Biochemist: A phenylalanine stands out on one helix of our target, shikimate kinase, in a site it shares with several arginines and a leucine-bearing loop.

The target sequence is: MPAKSEVIVLIGPMGVGKSTVGKKLARALKVPFTDTDNLIVEEHGKIAEYFAEHGEEAFREIEHQALARALKNPGIVATGGGAVLLEKSRELLRNATVIYLATDGKHMASRLRNGSRPLLKNGMEDWKRIYDSRKPIYQATADLTIDTSGHPLAQTITEIRERLSI

The starting minibinder, 64 residues long, is: SEEELIEGLRSLLRAAARGELTKEQIEERMEELREEYRRFPDDETLEQKFDDYFDLIFKEAAKQ

Predicted starting complex, target first:
């Protein structure tokens, strides 16, 4: 099993840029990048269809299994926004360096505007409610919190590398 | 009823995932379901389910 410092997991709300940050960080560090959603798709097919067929409880279980697989290898892991909701998944995360990508939400419309604007307009109230409800869990799970608000992605990458001395 | 709300969310998610709906149709149905959801008393279990369906339906709408 890799050391805690060799596995970096990104958590945080939908649309904060976990996959994009994760890919760029992995490239900078020359380590693998894994998105747990891709692992789920590989084994179980489209997430939306799996969830509609089997429900939330089953989905959280396969999401947990994908997280466990991702943690077996050194590198950077991006997670779904709800991955932290299952307690046993939070227990797994203690074996990794967990980065919470935080946001104040003011620029989320611009980050999600391709093809989603009408649902995003009404959906921003839902997005904010969901984020506010999950924020304590993200904070409690993370080893490091990085505020992504109001600055470019490159600054986020630089801050992560400085804070972790990597 | 609560069962009808969840089935509505499930059916919307499935139709969206299969490409059977336009973004506008997804938005209309989601708005109807959100209004129905607001009529239920506060319940963490129901809220969790609604939020999970919202996340996935939102992602499917973004693909359109």
């Amino acid at each position: 099993m890799p050391a805690k410092s060799e596995v970096i997991v990104l958590i945080g709300p939908m649309g904060v840029g976990k996959s994009t940050v994760g890919k760029k960080l992995a490239r900078a560090l020359k380590v693998p990048f894994t998105d747990t959603d891709n692992l789920i798709v590989e084994e179980h097919g489209k997430i939306a269809e799996y969830f509609a067929e089997h429900g939330e409880e089953a989905f959280r279980e396969i999401e947990h299994q994908a997280l466990a697989r991702a943690l077996k290898n050194p590198g950077i892991v991006a997670t779904g926004g709800g991955a932290v909701l299952l307690e046993k998944s939070r227990e797994l995360l203690r074996n990794a360096t967990v980065i919470y990508l935080a946001t104040d939400g003011k620029h989320m419309a611009s980050r999600l505007r391709n093809g989603s604007r009408p649902l995003l307009k009404n959906g921003m109230e839902d997005w904010k409610r969901i984020y506010d409800s999950r924020k304590p869990i993200y904070q409690a799970t993370a080893d490091l919190t990085i505020d992504t608000s109001g600055h470019p992605l490159a600054q986020t990458i630089t801050e992560i590398r400085e804070r972790l001395s990597i | 009823s609560e069962e009808e709300l969840i089935e509505g969310l499930r059916s919307l998610l499935r139709a969206a995932a299969r490409g059977e709906l336009t973004k506008e149709q997804i938005e209309e149905r989601m708005e109807e379901l959100r209004e129905e959801y607001r009529r239920f008393p506060d319940d963490e279990t129901l809220e969790q389910k609604f939020d999970d369906y919202f996340d996935l339906i939102f992602k499917e709408a973004a693909k359109q």

What kind of evidence do we have?

Structural biologist: All the structures and binding outcomes here are computed, and none is measured. Each round is compared with the reference, the best design up to that point.

Biochemist: Round 1 changes the binder's E to Y at position 27, in helix 2. What happens?

Structural biologist: E27 only grazes the target's P118 and L119. Predicted binding is weaker with tyrosine, so glutamate stays. The variant has no reliable pose, which leaves the cause unclear.

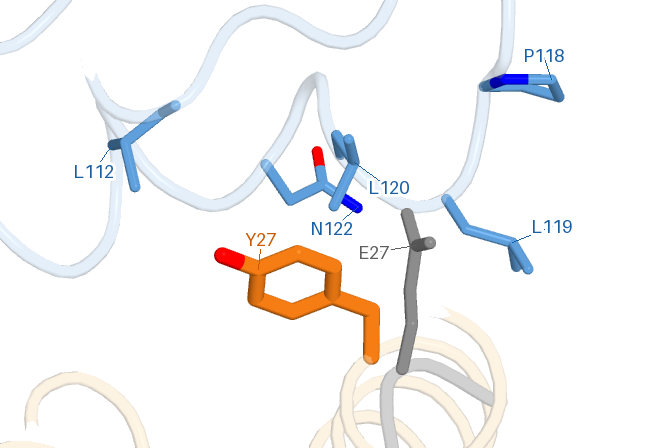
E to Y at position 27, with the old side chain gray, the new one orange, and target residues including P118 and L119 blue. Here and below, any dashes link polar atoms that lie close in one sampled model; the text follows the consensus of the predictions, so the two can differ.

Biochemist: And R to M at position 14, in helix 1?

Structural biologist: R14 forms a salt bridge with target E53. The substitution is predicted to boost binding and joins the reference. Methionine lies against target E49 and A52, suggesting that nonpolar packing is worth more here than the charge pair.

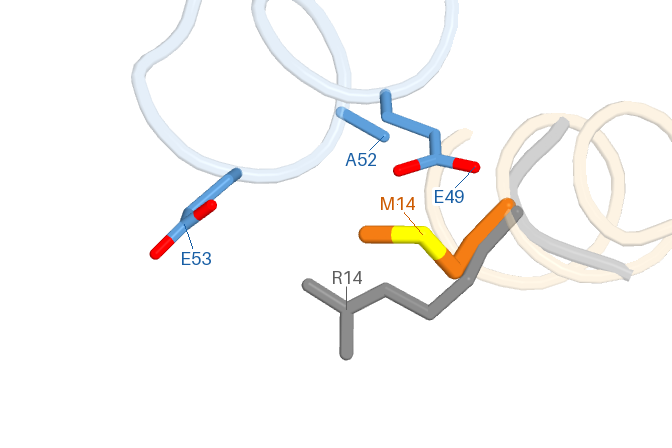
R to M at position 14, beside target E49, A52 and E53.

Biochemist: What about F to I at position 58, in helix 3?

Structural biologist: F58 touches the target's M14, L112, L119, L120 and G123. The modelled interface deteriorates, and phenylalanine is retained. Isoleucine loses L112 and G123, perhaps because its shorter, beta-branched shape fills this space less well.

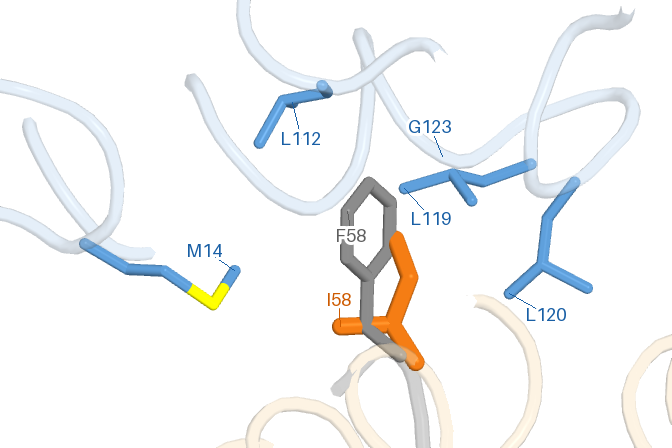
F to I at position 58, among target M14, L112, L119, L120 and G123.

Biochemist: Round 4 is L to F at position 13.

Structural biologist: L13, in helix 1, rests against target A48, F51 and A52. Predicted binding is far weaker, so leucine stays. No dependable pose emerges, but the ring may be too bulky for a closely fitted spot.

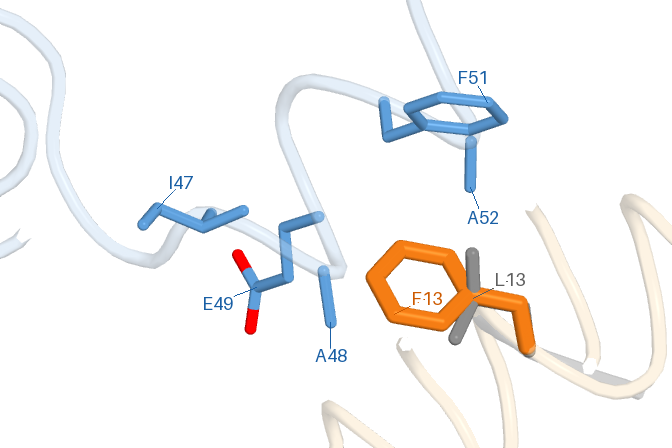
L to F at position 13, overlaid on the earlier design's pose near target A48, F51 and A52.

Biochemist: How does D to E at position 55 fare?

Structural biologist: D55, in helix 3, makes a salt bridge with target R134. The modelled interface improves, giving a new reference. Glutamate keeps the bridge and also reaches target M14 and I130, although binder F58 loses target G123. The extra methylene plausibly adds useful packing.

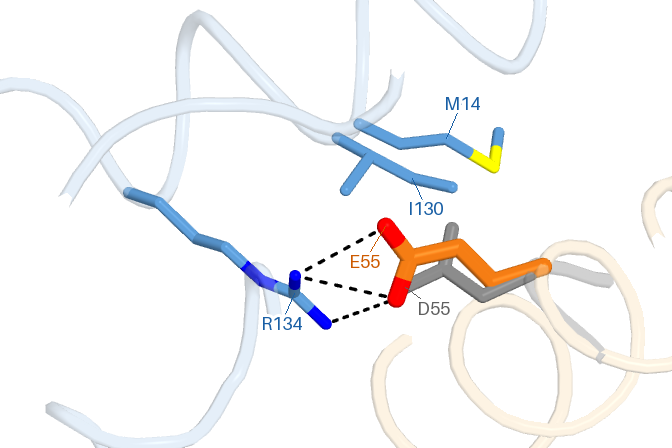
D to E at position 55, with target M14, I130 and R134.

Biochemist: Round 6 combines R to H at position 18, K to H at position 23 and E to R at position 24.

Structural biologist: R18, in helix 1, brushes target E49. In helix 2, K23 leans on target L119 and E24 skims target R117. Together they are predicted to diminish binding, and none is kept. H18 packs against and hydrogen-bonds to E49, H23 shifts to target P118 and L120, and R24 finds no lasting partner. An arginine near target R117 might be repelled, but the effects cannot be separated.

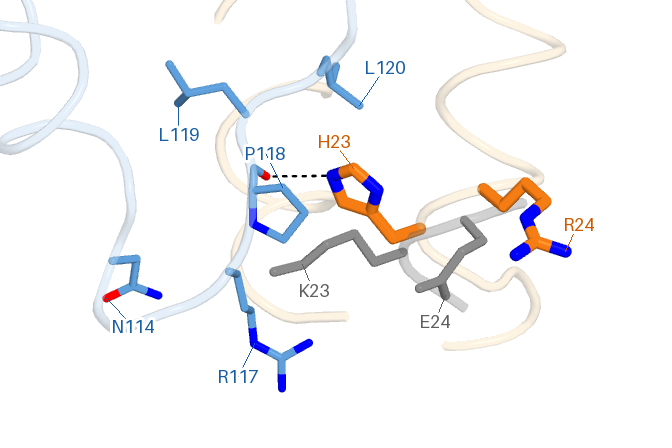
K to H at position 23 and E to R at position 24, near target R117, P118, L119 and L120.

Biochemist: What does A to V at position 17 do?

Structural biologist: A17, in helix 1, sits against target A48. The modelled interface deteriorates sharply, so alanine remains. Valine touches target A48 and E49, and binder Q48 and F58 gain contacts, but binder L13 loses target F51. The added bulk probably wedges helix 1 out of its close fit.

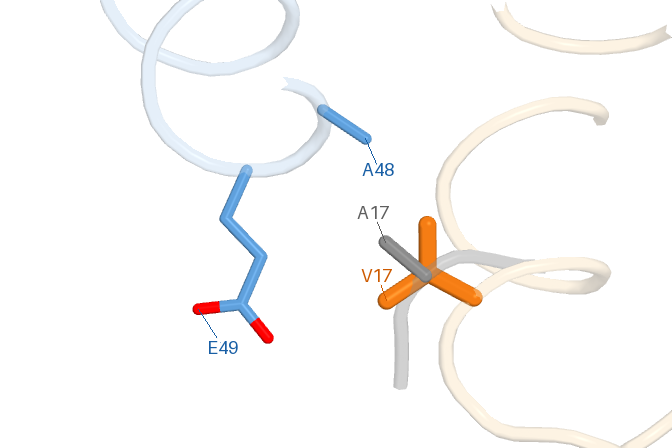
A to V at position 17, facing target A48 and E49.

Biochemist: Round 8 pairs R to K at position 18 with R to L at position 38.

Structural biologist: R18 has only a glancing contact with target E49, as does R38, in helix 2, with target E125. Predicted binding is stronger, and both carry forward. K18 still just brushes E49, and L38 has no steady partner. However, binder M30 now meets target L120, while binder R34 touches target N122 and forms a salt bridge with E125. The benefit looks indirect, and neither substitution can claim it alone.

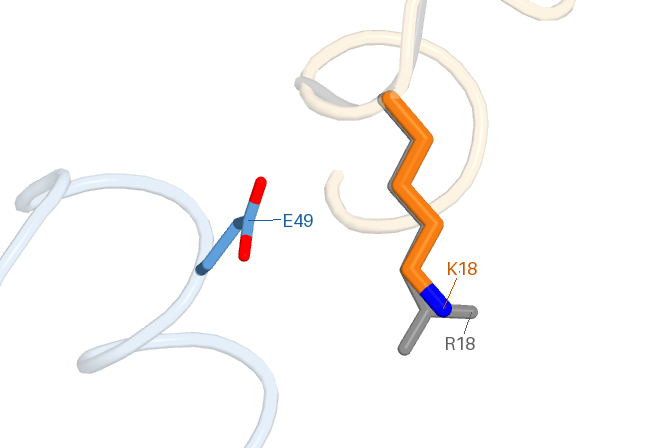
R to K at position 18, next to target E49.

Biochemist: And D to S at position 52?

Structural biologist: D52, in helix 3, touches target F51 and forms salt bridges with target R60 and R134, but lies close to the like charge of target E56. Serine is predicted to boost binding and enters the reference. It keeps F51 and hydrogen-bonds to E56 and R60, though binder E31 and Q48 lose some packing. A small, neutral side chain likely suits this spot between opposite charges.

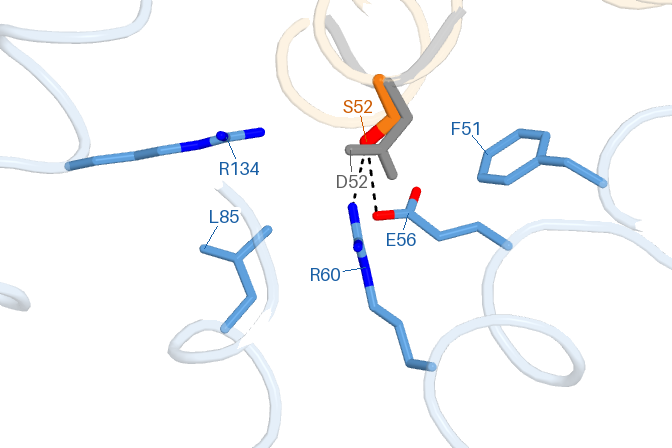
D to S at position 52, among target F51, E56, R60 and R134.

Biochemist: Round 10 is K to E at position 59.

Structural biologist: K59, in helix 3, lies along target M14. Predicted binding is about the same, and the reference keeps lysine. Glutamate touches that methionine too, so the contact may depend more on the carbon stem than on the charge.

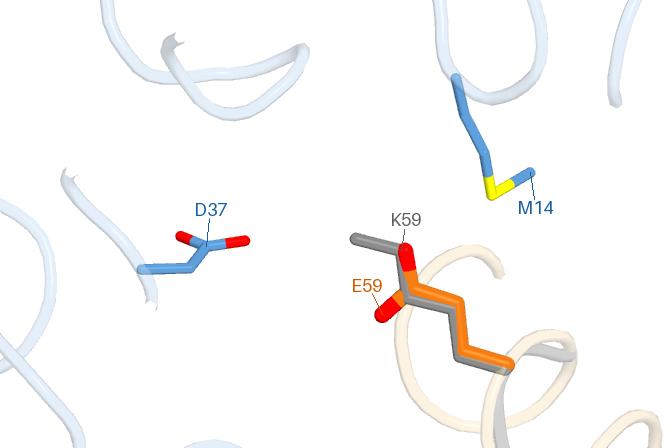
K to E at position 59, with target M14 and D37.

Biochemist: What about E to W at position 31 with E to Y at position 55?

Structural biologist: E31, in helix 2, hydrogen-bonds to target N122, while E55 touches target M14 and pairs with R134. Predicted binding is much weaker, and both are discarded. W31 rests on target K121, and Y55 contacts target M14, W127, I130 and R134. The new packing apparently cannot replace the lost hydrogen bond and salt bridge, though either substitution could be responsible.

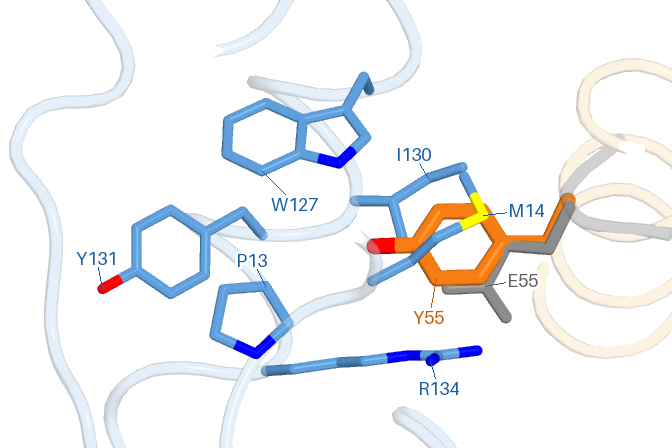
E to Y at position 55, near target M14, W127, I130 and R134.

Biochemist: How about L to E at position 56?

Structural biologist: L56, in helix 3, presses against target F51. The change is predicted to diminish binding greatly, so leucine stays. The variant cannot be placed with confidence, but burying a charge against an aromatic ring is probably costly.

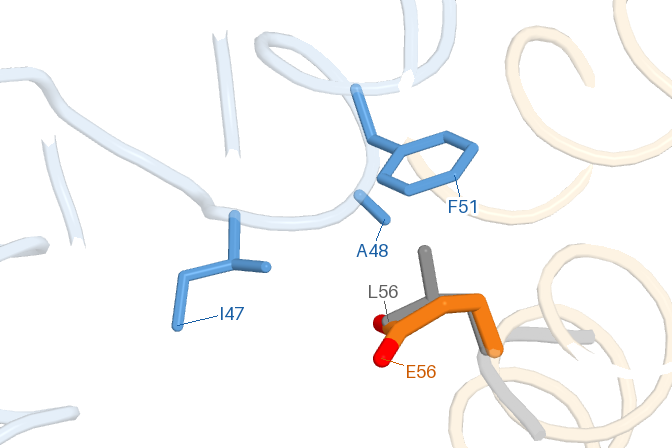
L to E at position 56, overlaid on the earlier design's pose near target I47, A48 and F51.

Biochemist: Round 13 brings D to N at position 43 and E to D at position 55.

Structural biologist: D43, in a loop, has no steady target contact, and E55 still engages target M14 and R134. Predicted binding is essentially unchanged, so the reference stands. N43 is also unengaged, while D55 keeps the bridge and loses the methionine. Glutamate's earlier advantage may depend on context, or N43 may offset its loss.

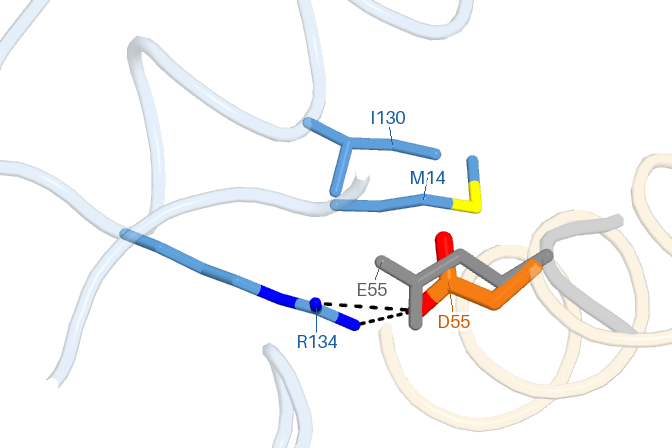
E to D at position 55, with target M14, I130 and R134.

Biochemist: And E to D at position 60?

Structural biologist: E60, in helix 3, touches target A48. The modelled interface deteriorates markedly, and glutamate is retained. Aspartate makes no lasting contact, while binder K59 trades target M14 for a salt bridge with target D37. Reach seems to matter here, since the charge is the same.

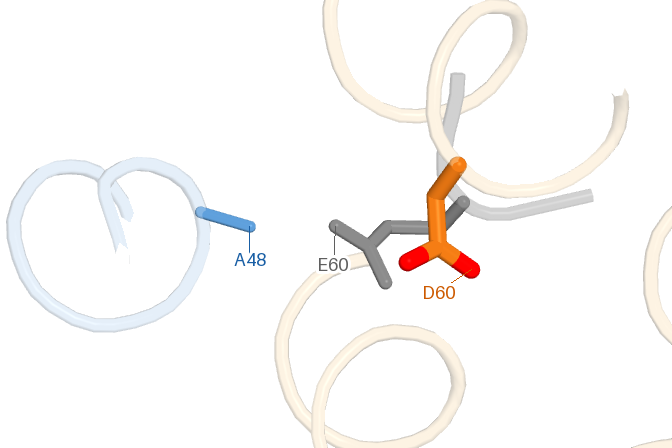
E to D at position 60, beside target A48.

Biochemist: Round 15 has E to H at position 24 and S to N at position 52.

Structural biologist: E24 grazes target R117, and S52 touches target F51 while hydrogen-bonding to E56 and R60. Predicted binding is far weaker, so neither is adopted. H24 still only grazes R117, and N52 keeps serine's partners while adding a hydrogen bond to target R134. These contacts do not explain the loss. Crowding by asparagine is possible, but that substitution is not isolated.

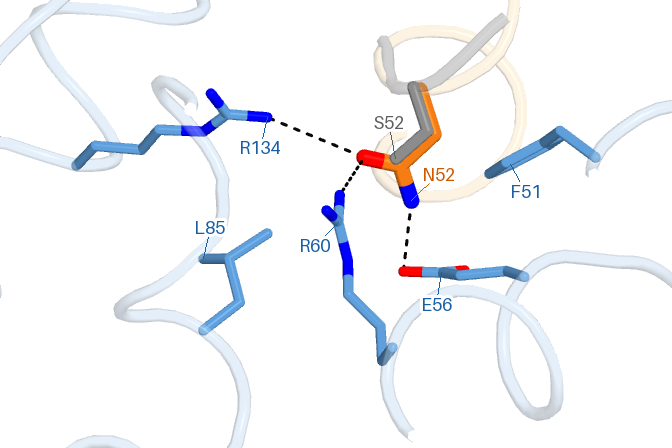
S to N at position 52, among target F51, E56, R60 and R134.

Biochemist: What follows from R to Q at position 39, F to L at position 58 and A to M at position 62?

Structural biologist: R39, in helix 2, has no steady partner. F58 contacts target M14, L112, L119 and L120, and A62, further along helix 3, just reaches L119. The modelled interface improves, and all three join the reference. Q39 stays unengaged, L58 meets target M14, G123, D126 and W127, and M62 extends to target M108, R111 and L112. Among other shifts, binder E27 gains a hydrogen bond to the backbone of target K121, and binder E47 loses its bridge to target R129. L58 and M62 may cover this surface better together, though individual credit is uncertain.

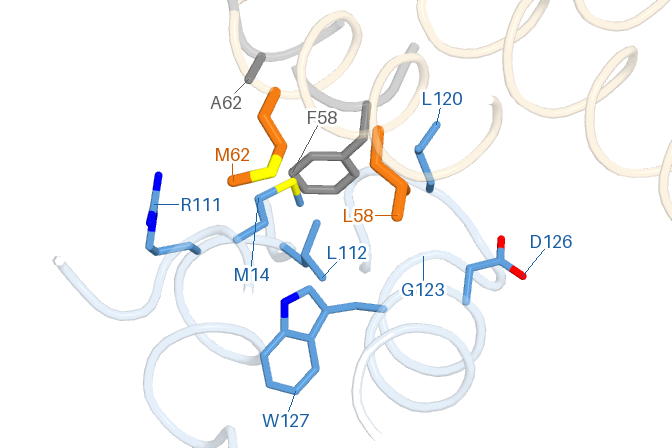
F to L at position 58 and A to M at position 62, with target residues including M14, R111, L112 and W127.

Biochemist: And Q to E at position 25 with D to N at position 51?

Structural biologist: Q25, in helix 2, makes no lasting contact. D51, in helix 3, forms a salt bridge with target R129 and touches I130. Predicted binding holds about level, and the reference is unchanged. E25 remains free of the target, while N51 keeps I130 and hydrogen-bonds to target R129 and S133, which may compensate for the bridge.

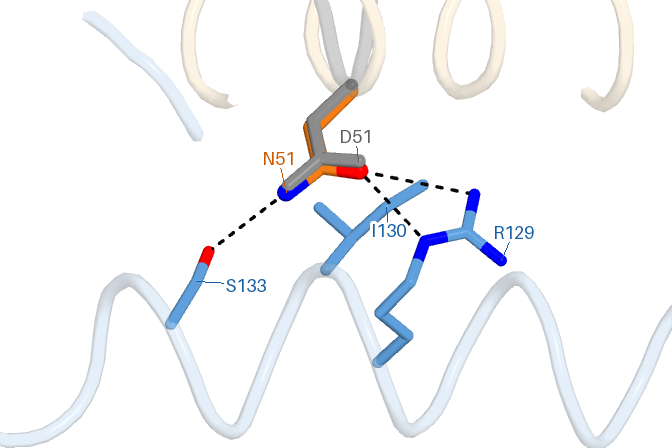
D to N at position 51, near target R129, I130 and S133.

Biochemist: Which design comes out best overall?

Structural biologist: The reference from round 16, whose modelled interface is confident and whose predicted binding is far stronger than the starting design's. This binder carries M14, K18, L38, Q39, S52, E55, L58 and M62.

Its sequence is: SEEELIEGLRSLLMAAAKGELTKEQIEERMEELREEYLQFPDDETLEQKFDSYFELILKEAMKQ

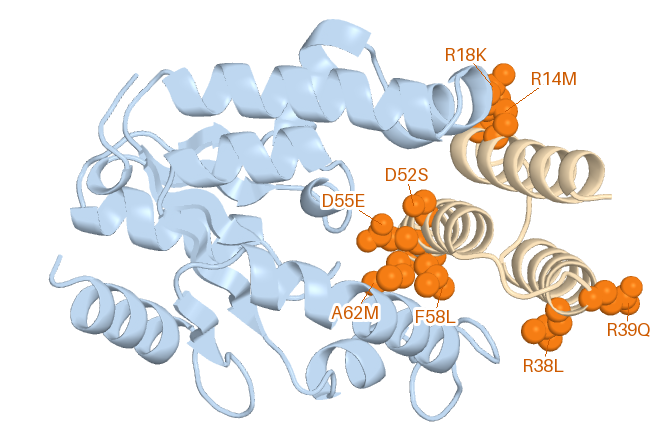
The whole final complex, with the target pale blue, the binder pale orange, and side chains that differ from the start as orange spheres.

Biochemist: So what does this target want from a binder?

Structural biologist: The predictions favor a close nonpolar fit around target A48, F51 and A52, using leucines at binder positions 13 and 56, methionine at 14, alanine at 17 and glutamate's reach at 60. They favor a small, neutral serine at 52, between target E56 and R60, and an acid at 55 facing target R134. Leucine at 58 with methionine at 62 appears to suit the patch around target M14, L112 and W127, while charge seems negotiable at binder positions 51 and 59. They disfavor extra bulk at 13 or 17, an acid at 56, isoleucine at 58 and a shorter acid at 60. Aromatics at 31 and 55, and asparagine at 52, are also suspect, though that evidence comes only from combined substitutions.